The target was a flavodoxin-like domain-containing protein.

Target sequence: MAKKTLILYYSWSGNTKKIAEKIKYEIPDSDLQEVTVADGTFDSDQYKTNDIALDQIQGTKEFPEAQMPTIDFNDYDLVLVGSPVWSGYPATPIKSLLEKMKDYKGEVASFFTSAGTNHKAYISHFKEWAAGLNVIGVARDDSEVQTWIK

Starting minibinder: MSKLIRELLEAIEEGGPEVSEIREKFKKSLDDFKKEDGGYDHFLVWGFLHENFRKFPKLAEKTKSIVRSN

Backbone model:
């Protein structure tokens, strides 16, 4: 049986959105859902956005609310979680959305968009944030999607 | 040694003994900042500077300015 797949992503500048849409094209039966944050949460400057995110991670600012519809995650066999890479972390709304998935029993994989950042940090931090979930893979762009859906 | 890393080490050295532990941590972290092509990832370096110089705002600003200008 084919895996019922949800593609769930946060995109700051549109790069992750483009990859999520490409993955939707590759898995036409999947559902696609964008996660957003309140206006003004981040900056248009990439360095200032990284500062905001690092402050959230360090605990001097609160993590942003993940704005998304209510989802029954257990309707899905696989949830793909898409994010940009910020200073070696997933974007901070990803932590908030993973908390909404805490009771999900199916498979999770993450796809990240980056212009050449060291991948080890992202992989480690995503797995830490997704502790308790069944993470089957973490990979750049759509490079492993065909493996994950089999 | 890249221009970025040389300029950062010079700026951090000017911070004196109060930042000596951070300076040594920075030196030990250089391999973690490397990209596969041999250059350095500016955003990993930025994260280090943000995290470690929170109590030294003038030095944080100076080192971040070096990153932005390289």
């Amino acid at each position: 049986m084919a895996k019922k797949t949800l593609i769930l992503y946060y995109s700051w500048s549109g790069n992750t959105k483009k990859i999520a849409e490409k993955i939707k094209y590759e898995i036409p039966d999947s559902d696609l859902q964008e996660v957003t944050v309140a206006d003004g949460t981040f900056d248009s400057d990439q360095y200032k956005t990284n500062d905001i995110a690092l402050d959230q991670i360090q605990g001097t600012k609160e993590f942003p609310e993940a704005q998304m519809p209510t989802i029954d995650f257990n309707d899905y066999d696989l949830v793909l979680v898409g994010s940009p890479v910020w200073s070696g972390y997933p974007a901070t709304p990803i932590k908030s959305l993973l908390e909404k998935m805490k009771d999900y029993k199916g498979e999770v994989a993450s796809f990240f968009t980056s212009a050449g950042t060291n991948h080890k940090a992202y992989i480690s931090h995503f797995k830490e944030w997704a502790a308790g979930l069944n993470v089957i893979g973490v990979a750049r762009d759509d490079s492993e999607v065909q493996t994950w859906i089999k | 040694m890249s221009k970025l890393i040389r300029e950062l080490l010079e700026a951090i050295e000017e911070g004196g003994p109060e930042v000596s532990e951070i300076r040594e941590k920075f030196k030990k972290s250089l391999d973690d900042f490397k990209k596969e092509d041999g250059g350095y990832d500016h955003f990993l370096v930025w994260g280090f500077l943000h995290e470690n110089f929170r109590k030294f705002p003038k030095l944080a600003e100076k080192t971040k300015s070096i990153v932005r200008s390289n």

All structures and outcomes here were computed, so they are predictions of binding rather than measurements.

## Mutant 1

F43L/R54E ranked better than the starting design. On binder helix 3, Leu43 took over the role of Phe43, resting against the target's Gln46 and Tyr47 and keeping a backbone hydrogen bond to its Ser87. In the following loop, Glu54 gave up arginine's salt bridge to target Asp55 and hydrogen bond to target Gln58, while binder Lys35 came to lie against target Gly116. These contacts did not readily explain the gain. Both substitutions were carried forward.

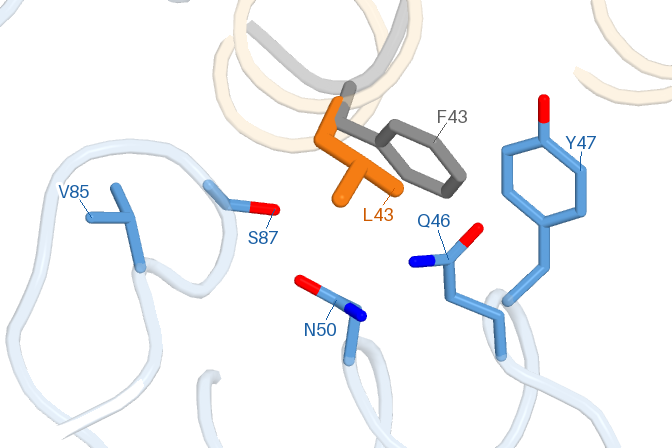
F43L near target Gln46, Tyr47 and Ser87, with the old side chain gray, the new one orange and the target's residues blue. In every panel, a dashed line is a polar contact in that particular model; the description keeps to bonds found in a majority of the models.

## Mutant 2

With L44I/W46R, predicted affinity decreased sharply, and the binder could not be placed reliably. Its Trp46, on helix 3, had lain against target Tyr47 and Asp51 and hydrogen-bonded to the latter, whereas neighboring Leu44 only grazed the target. Arginine could in principle pair with aspartate, but it lacks the broad indole ring, which may have mattered more.

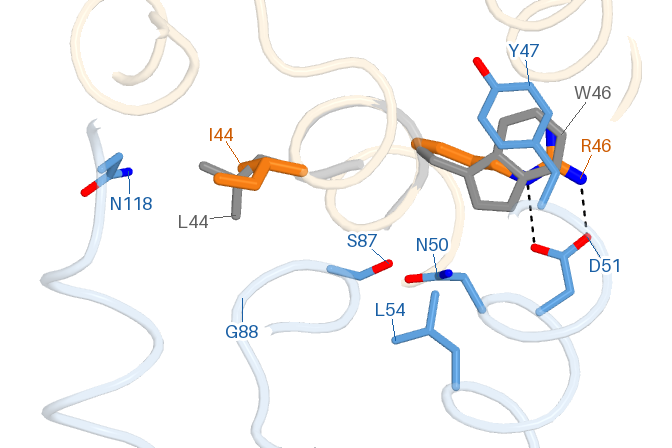
W46R and L44I, with target Tyr47, Asp51, Ser87 and Asn118.

## Mutant 3

L43W/E54P ranked far worse than the best design so far and gave no dependable complex. Tryptophan may have been too bulky for the space that binder Leu43 filled beside target Gln46 and Tyr47. Binder Glu54 had little contact to lose, but proline could have distorted its loop.

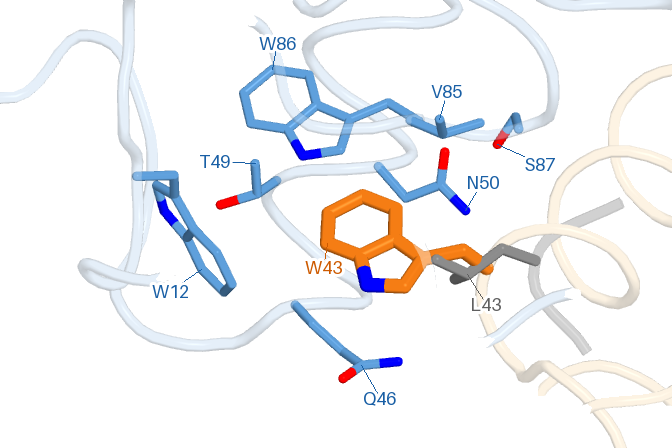
L43W, with target Trp12, Gln46, Asn50 and Ser87.

## Mutant 4

D37V/L43D caused a large decrease in predicted affinity, leaving the binding mode uncertain. The binder's loop residue Asp37 had made no lasting contact with the target. The likelier culprit was binder Asp43, which put a short, charged side chain where leucine had met target Gln46 and Tyr47, although it was not tested alone.

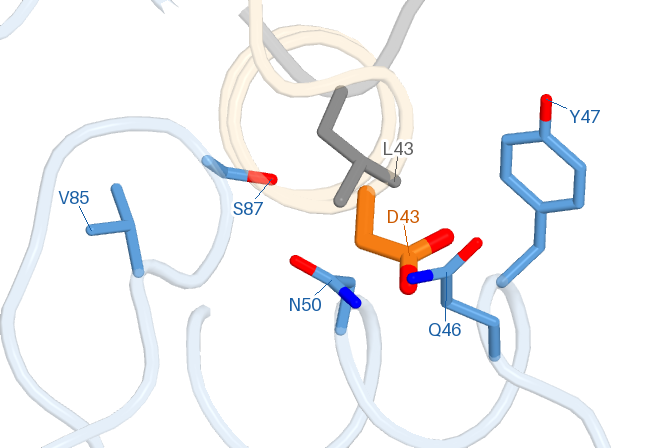
L43D laid onto the earlier design's pose, with target Gln46, Tyr47 and Ser87.

## Mutant 5

D41Q/H42M ranked much worse, with no trustworthy placement on the target. Binder Asp41, just before helix 3, had hydrogen-bonded to and leaned on target Thr117, while binder His42 only brushed target Tyr47. Aspartate often stabilizes the start of a helix, so the cost may have been partly structural.

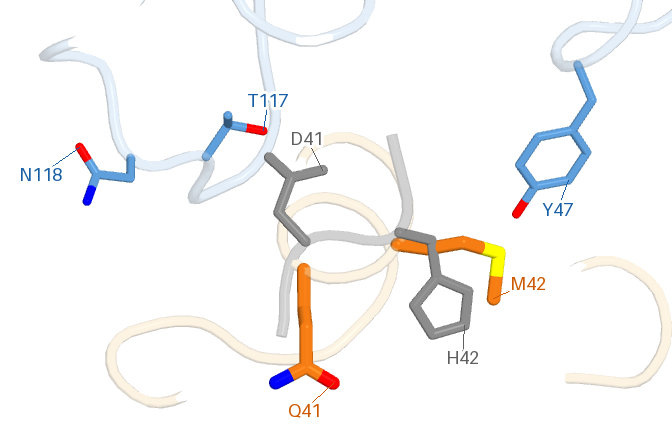
H42M and D41Q laid onto the earlier design's pose, with target Tyr47, Thr117 and Asn118.

## Mutant 6

Predicted affinity fell steeply for K34Q/E36S, and no clear docking emerged. Both positions lay in the binder loop before helix 3. Lys34 had scarcely reached target Asn118, but Glu36 had formed a backbone-to-backbone hydrogen bond with target Gly116 and a salt bridge with target Arg140. Serine, short and neutral, could not supply that charge pairing.

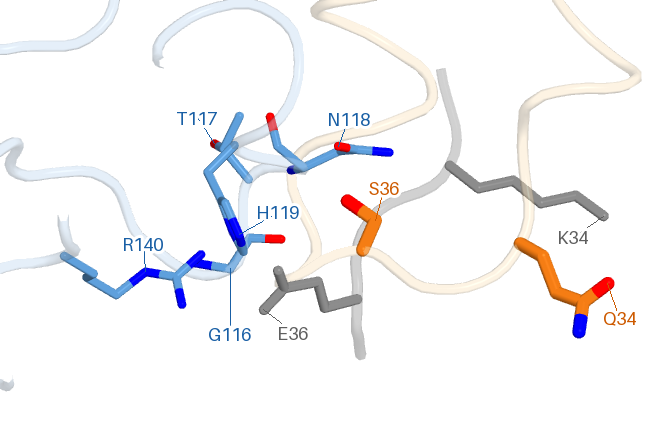
E36S and K34Q laid onto the earlier design's pose, with target Gly116, Asn118 and Arg140.

## Mutant 7

K34R/L43I also ranked far worse, and its position on the target was unresolved. Arginine kept the charge of binder Lys34, which was only marginally in contact. Isoleucine kept the size of binder Leu43 but branches next to the backbone, which may have suited the helix or the fit against target Gln46 and Tyr47 less well.

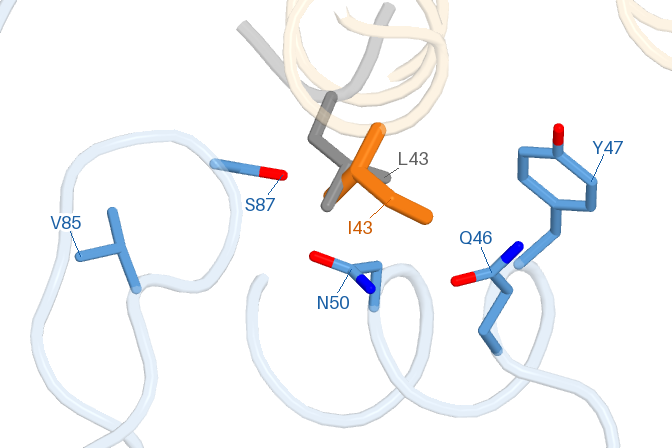
L43I, with target Gln46, Tyr47 and Ser87.

## Mutant 8

For H42P/W46Y, predicted affinity decreased greatly and no convincing complex was found. Proline replaced the binder's lightly engaged His42 and could have altered the start of helix 3. Tyrosine kept an aromatic ring at binder position 46, but its smaller face and differently placed donor may not have matched target Tyr47 and Asp51 as tryptophan had.

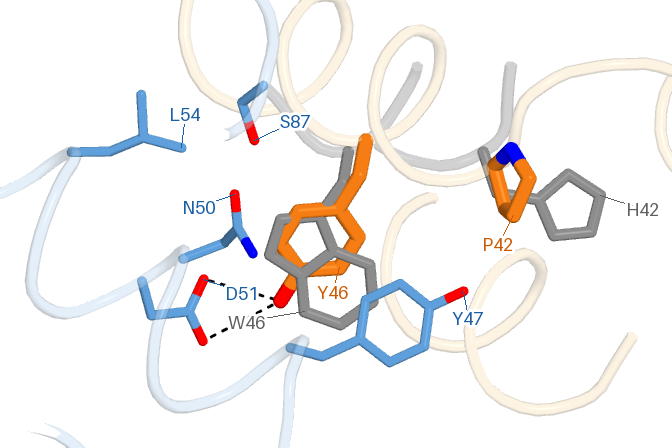
W46Y and H42P, with target Tyr47, Asn50 and Asp51.

## Mutant 9

K35W/H42F ranked well below the best design so far, without a reliable bound structure. Binder Lys35 had rested on target Gly116, and binder His42 had sat at the edge of target Tyr47. Larger aromatic groups might have crowded either site, though the earlier contacts did not reveal which.

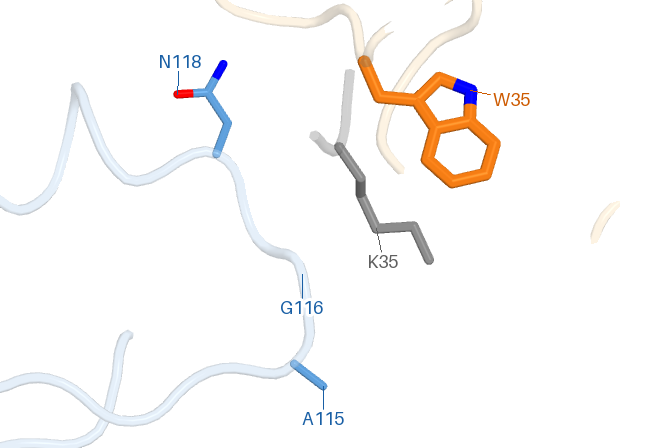
K35W laid onto the earlier design's pose, with target Ala115, Gly116 and Asn118.

## Mutant 10

E36D/L43F ranked worse. Binder Phe43 kept leucine's contacts and also reached target Asn50. Binder Asp36, however, lost both the backbone bond to target Gly116 and the salt bridge to target Arg140. Since the charge was unchanged, this suggested that glutamate's extra length helped hold the loop against the target.

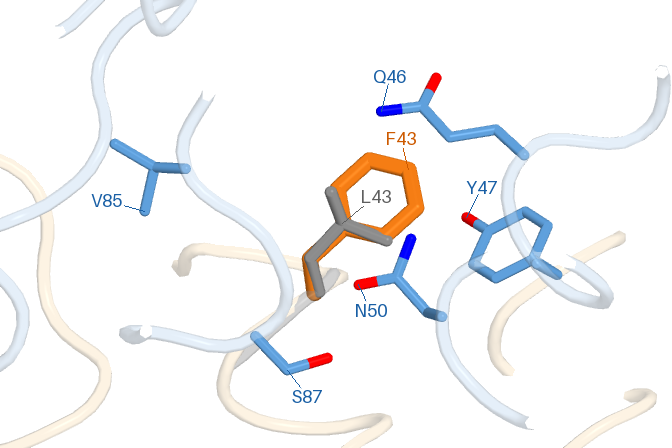
L43F, with target Gln46, Tyr47, Asn50 and Ser87.

## Mutant 11

D32K/W46T brought a steep decrease in predicted affinity, and the binder had no well-defined placement. The charge reversal affected binder Asp32, on helix 2, which had only skimmed target Asn118. Threonine at binder position 46 was probably too small to cover target Tyr47 and Asp51 as the indole had.

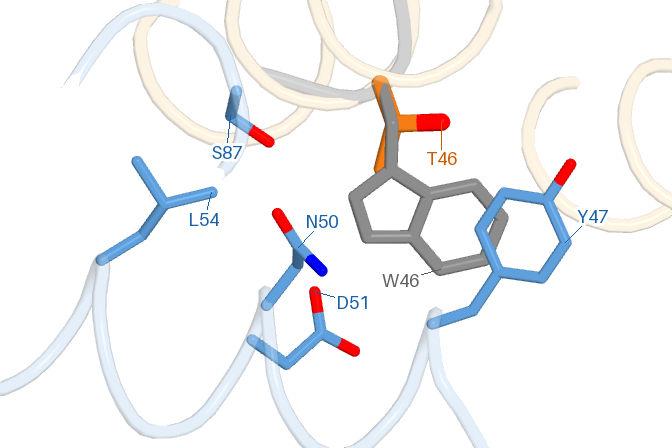
W46T laid onto the earlier design's pose, with target Tyr47, Asp51 and Leu54.

## Mutant 12

K35F/L44H ranked far worse. Binder Phe35 lay against target Gly116 as lysine had, and binder His44 pressed on target Ser87, which leucine had only grazed. Elsewhere, binder Asp41 lost its hydrogen bond to target Thr117. These modest changes did not clearly account for so large a drop.

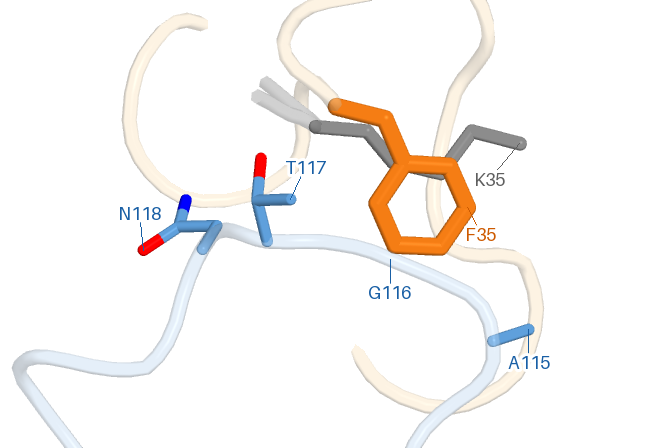
K35F, with target Ala115, Gly116, Thr117 and Asn118.

## Mutant 13

Predicted affinity decreased markedly with E36S/L43S. Binder Ser36 held neither of glutamate's links to target Gly116 and Arg140. Binder Ser43 kept the backbone hydrogen bond to target Ser87 but no longer reached target Gln46 or Tyr47. Shortening both side chains had stripped contacts from separate parts of the interface, a plausible reason for the loss.

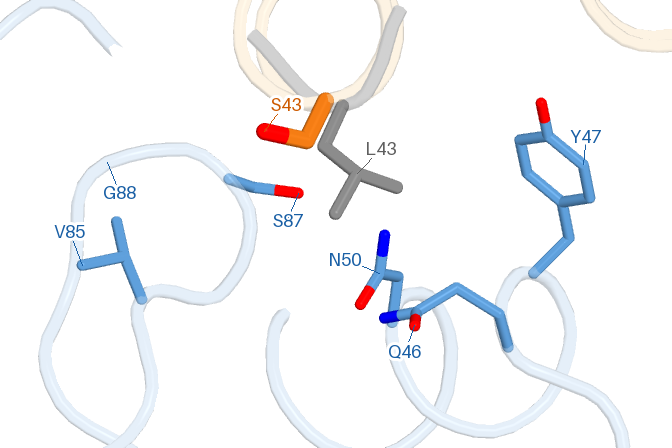
L43S, with target Gln46, Tyr47 and Ser87.

## Mutant 14

W46Y/G47R ranked much worse, and the complex could not be modelled with confidence. Besides replacing the binder's Trp46, it put a long, charged side chain at binder Gly47, where helix 3 passed close to target Leu54 and Ser87. Crowding there was plausible, but its effect could not be separated from the loss of the indole.

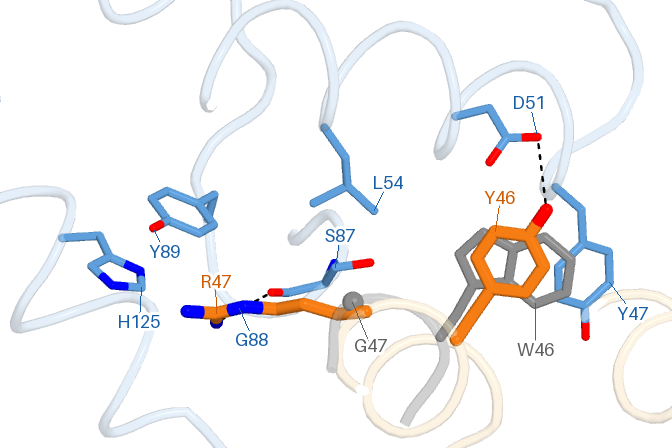
W46Y and G47R, with target Tyr47, Asp51, Leu54 and Ser87.

## Mutant 15

L43F/E54K led to a large decrease in predicted affinity. Binder Phe43 matched leucine's contacts, and binder Lys54 lay along target Gln58 and hydrogen-bonded to it, but formed no salt bridge with target Asp55. Binder Glu36 gained contact with target Thr117, while binder Lys35 left target Gly116 and binder Asp41 lost its bond to Thr117. A positive charge at position 54 was evidently no guarantee of improvement, though the size of the drop remained unexplained.

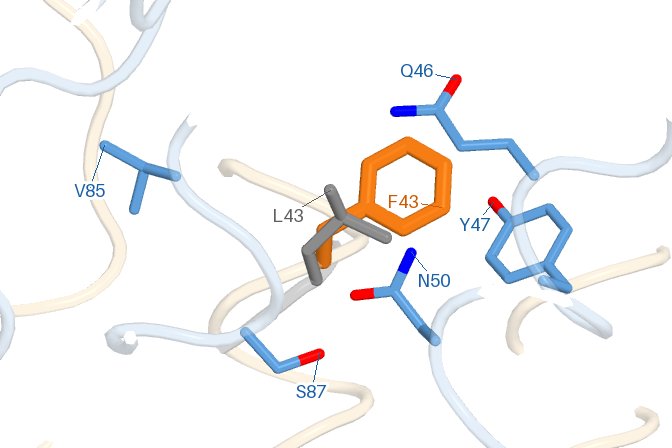
L43F, with target Gln46, Tyr47, Val85 and Ser87.

## Mutant 16

K35Q/F56H ranked better and became the best design so far. Where binder Lys35 had simply rested on target Gly116, Gln35 hydrogen-bonded to both the backbone and the side chain of target Thr117. Binder Glu36 also settled against that threonine and bonded to it through its own backbone, while binder Asp41 lost its bond there.

Binder position 56, in the loop after helix 3, made no persistent target contact with either residue. The glutamine amide, able to both donate and accept hydrogen bonds, was thus the more visible explanation, though His56 could have helped indirectly. Both substitutions were carried forward.

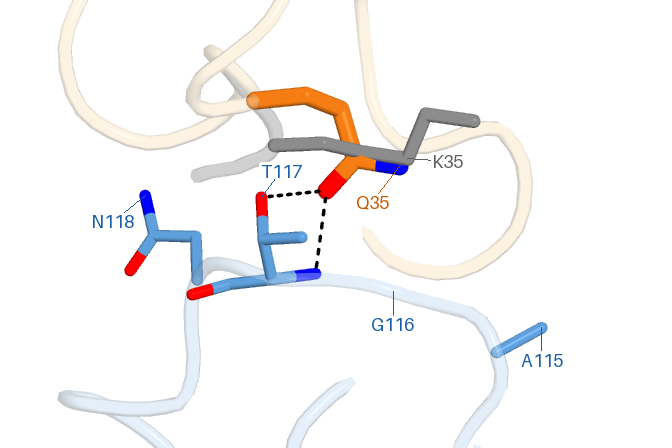
K35Q, with target Gly116, Thr117 and Asn118.

## Mutant 17

D32E/L43Q left predicted affinity about the same. Binder Glu32 kept the backbone hydrogen bond that Asp32 now made to target Asn118. Binder Gln43 lost contact with target Tyr47 but stayed against target Gln46, kept its backbone bond to target Ser87, and added hydrogen bonds to target Asn50 and the Ser87 backbone. Polar bonds apparently made up for the lost packing. Neither substitution was kept.

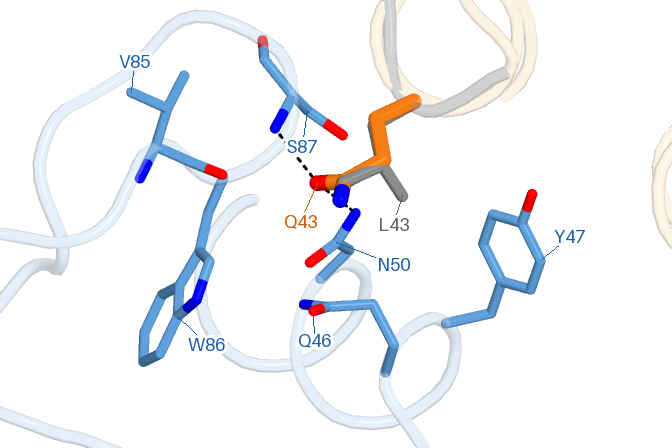
L43Q, with target Gln46, Tyr47, Asn50 and Ser87.

## Mutant 18

With L43F/E54R, predicted affinity increased, and both substitutions were kept. Binder Phe43 made the same contacts as leucine. Binder Glu54 had been disengaged, whereas Arg54 formed a salt bridge with target Asp55 and both lay against and hydrogen-bonded to target Gln58, making it the likelier source of the gain. This pair reversed mutant 1, which had itself ranked better, so its value seemed to depend on the residues at binder positions 35 and 56.

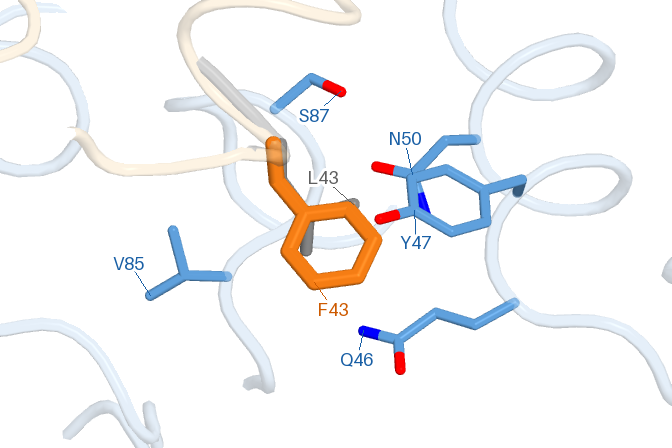
L43F, with target Gln46, Tyr47, Asn50 and Ser87.

## The best design and what the target wants

Mutant 18 was the best design overall. It differed from the start only by K35Q/F56H, yet ranked far better and had a confidently predicted interface.

Final sequence: MSKLIRELLEAIEEGGPEVSEIREKFKKSLDDFKQEDGGYDHFLVWGFLHENFRKHPKLAEKTKSIVRSN

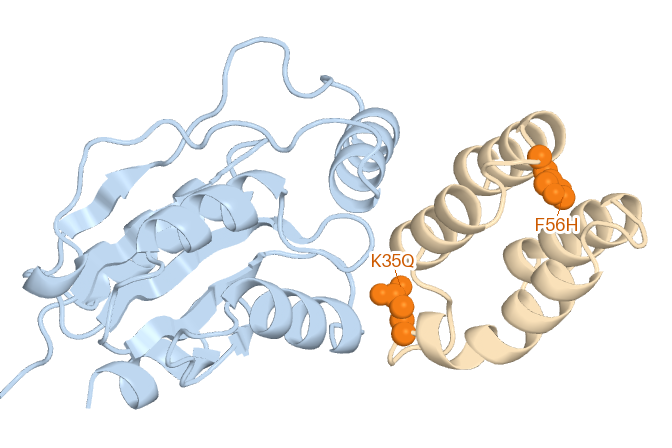
The whole final complex, with the target pale blue, the binder pale orange and the side chains that differ from the start as orange spheres.

The predictions favored a binder that covered target Tyr47 and met the nearby acidic residues with hydrogen-bond donors and positive charges. Binder Trp46 did both, contacting target Tyr47 and Asp51, and every mutant that replaced it ranked far worse, though always with another substitution present. Binder position 43 suited phenylalanine or leucine and tolerated glutamine, suggesting a need for enough reach to meet target Gln46 without excess bulk.

Around this center, binder His50 hydrogen-bonded to target Asp51 and Asp55, Lys64 paired with Asp51, and Arg68 paired with target Asp45 while joining binder Val67 against Tyr47. These helix 3 and helix 4 positions were never varied, so their importance was inferred from contacts alone. Arginine at binder position 54 suited target Asp55 and Gln58 in the final background.

The target's loop at Gly116 to Asn118 favored close hydrogen bonding, supplied by the binder's Gln35 and the backbones of its Asp32, Lys34 and Glu36. Glutamate at 36 fared better than shorter residues.

Within the limits of paired substitutions, the predictions argued against aromatic residues at binder position 35, against serine, aspartate, isoleucine or tryptophan at 43, and against proline or lysine at 54. They also favored leaving Asp41, His42, Leu44, Trp46 and Gly47 intact, in and just before the binder's helix 3.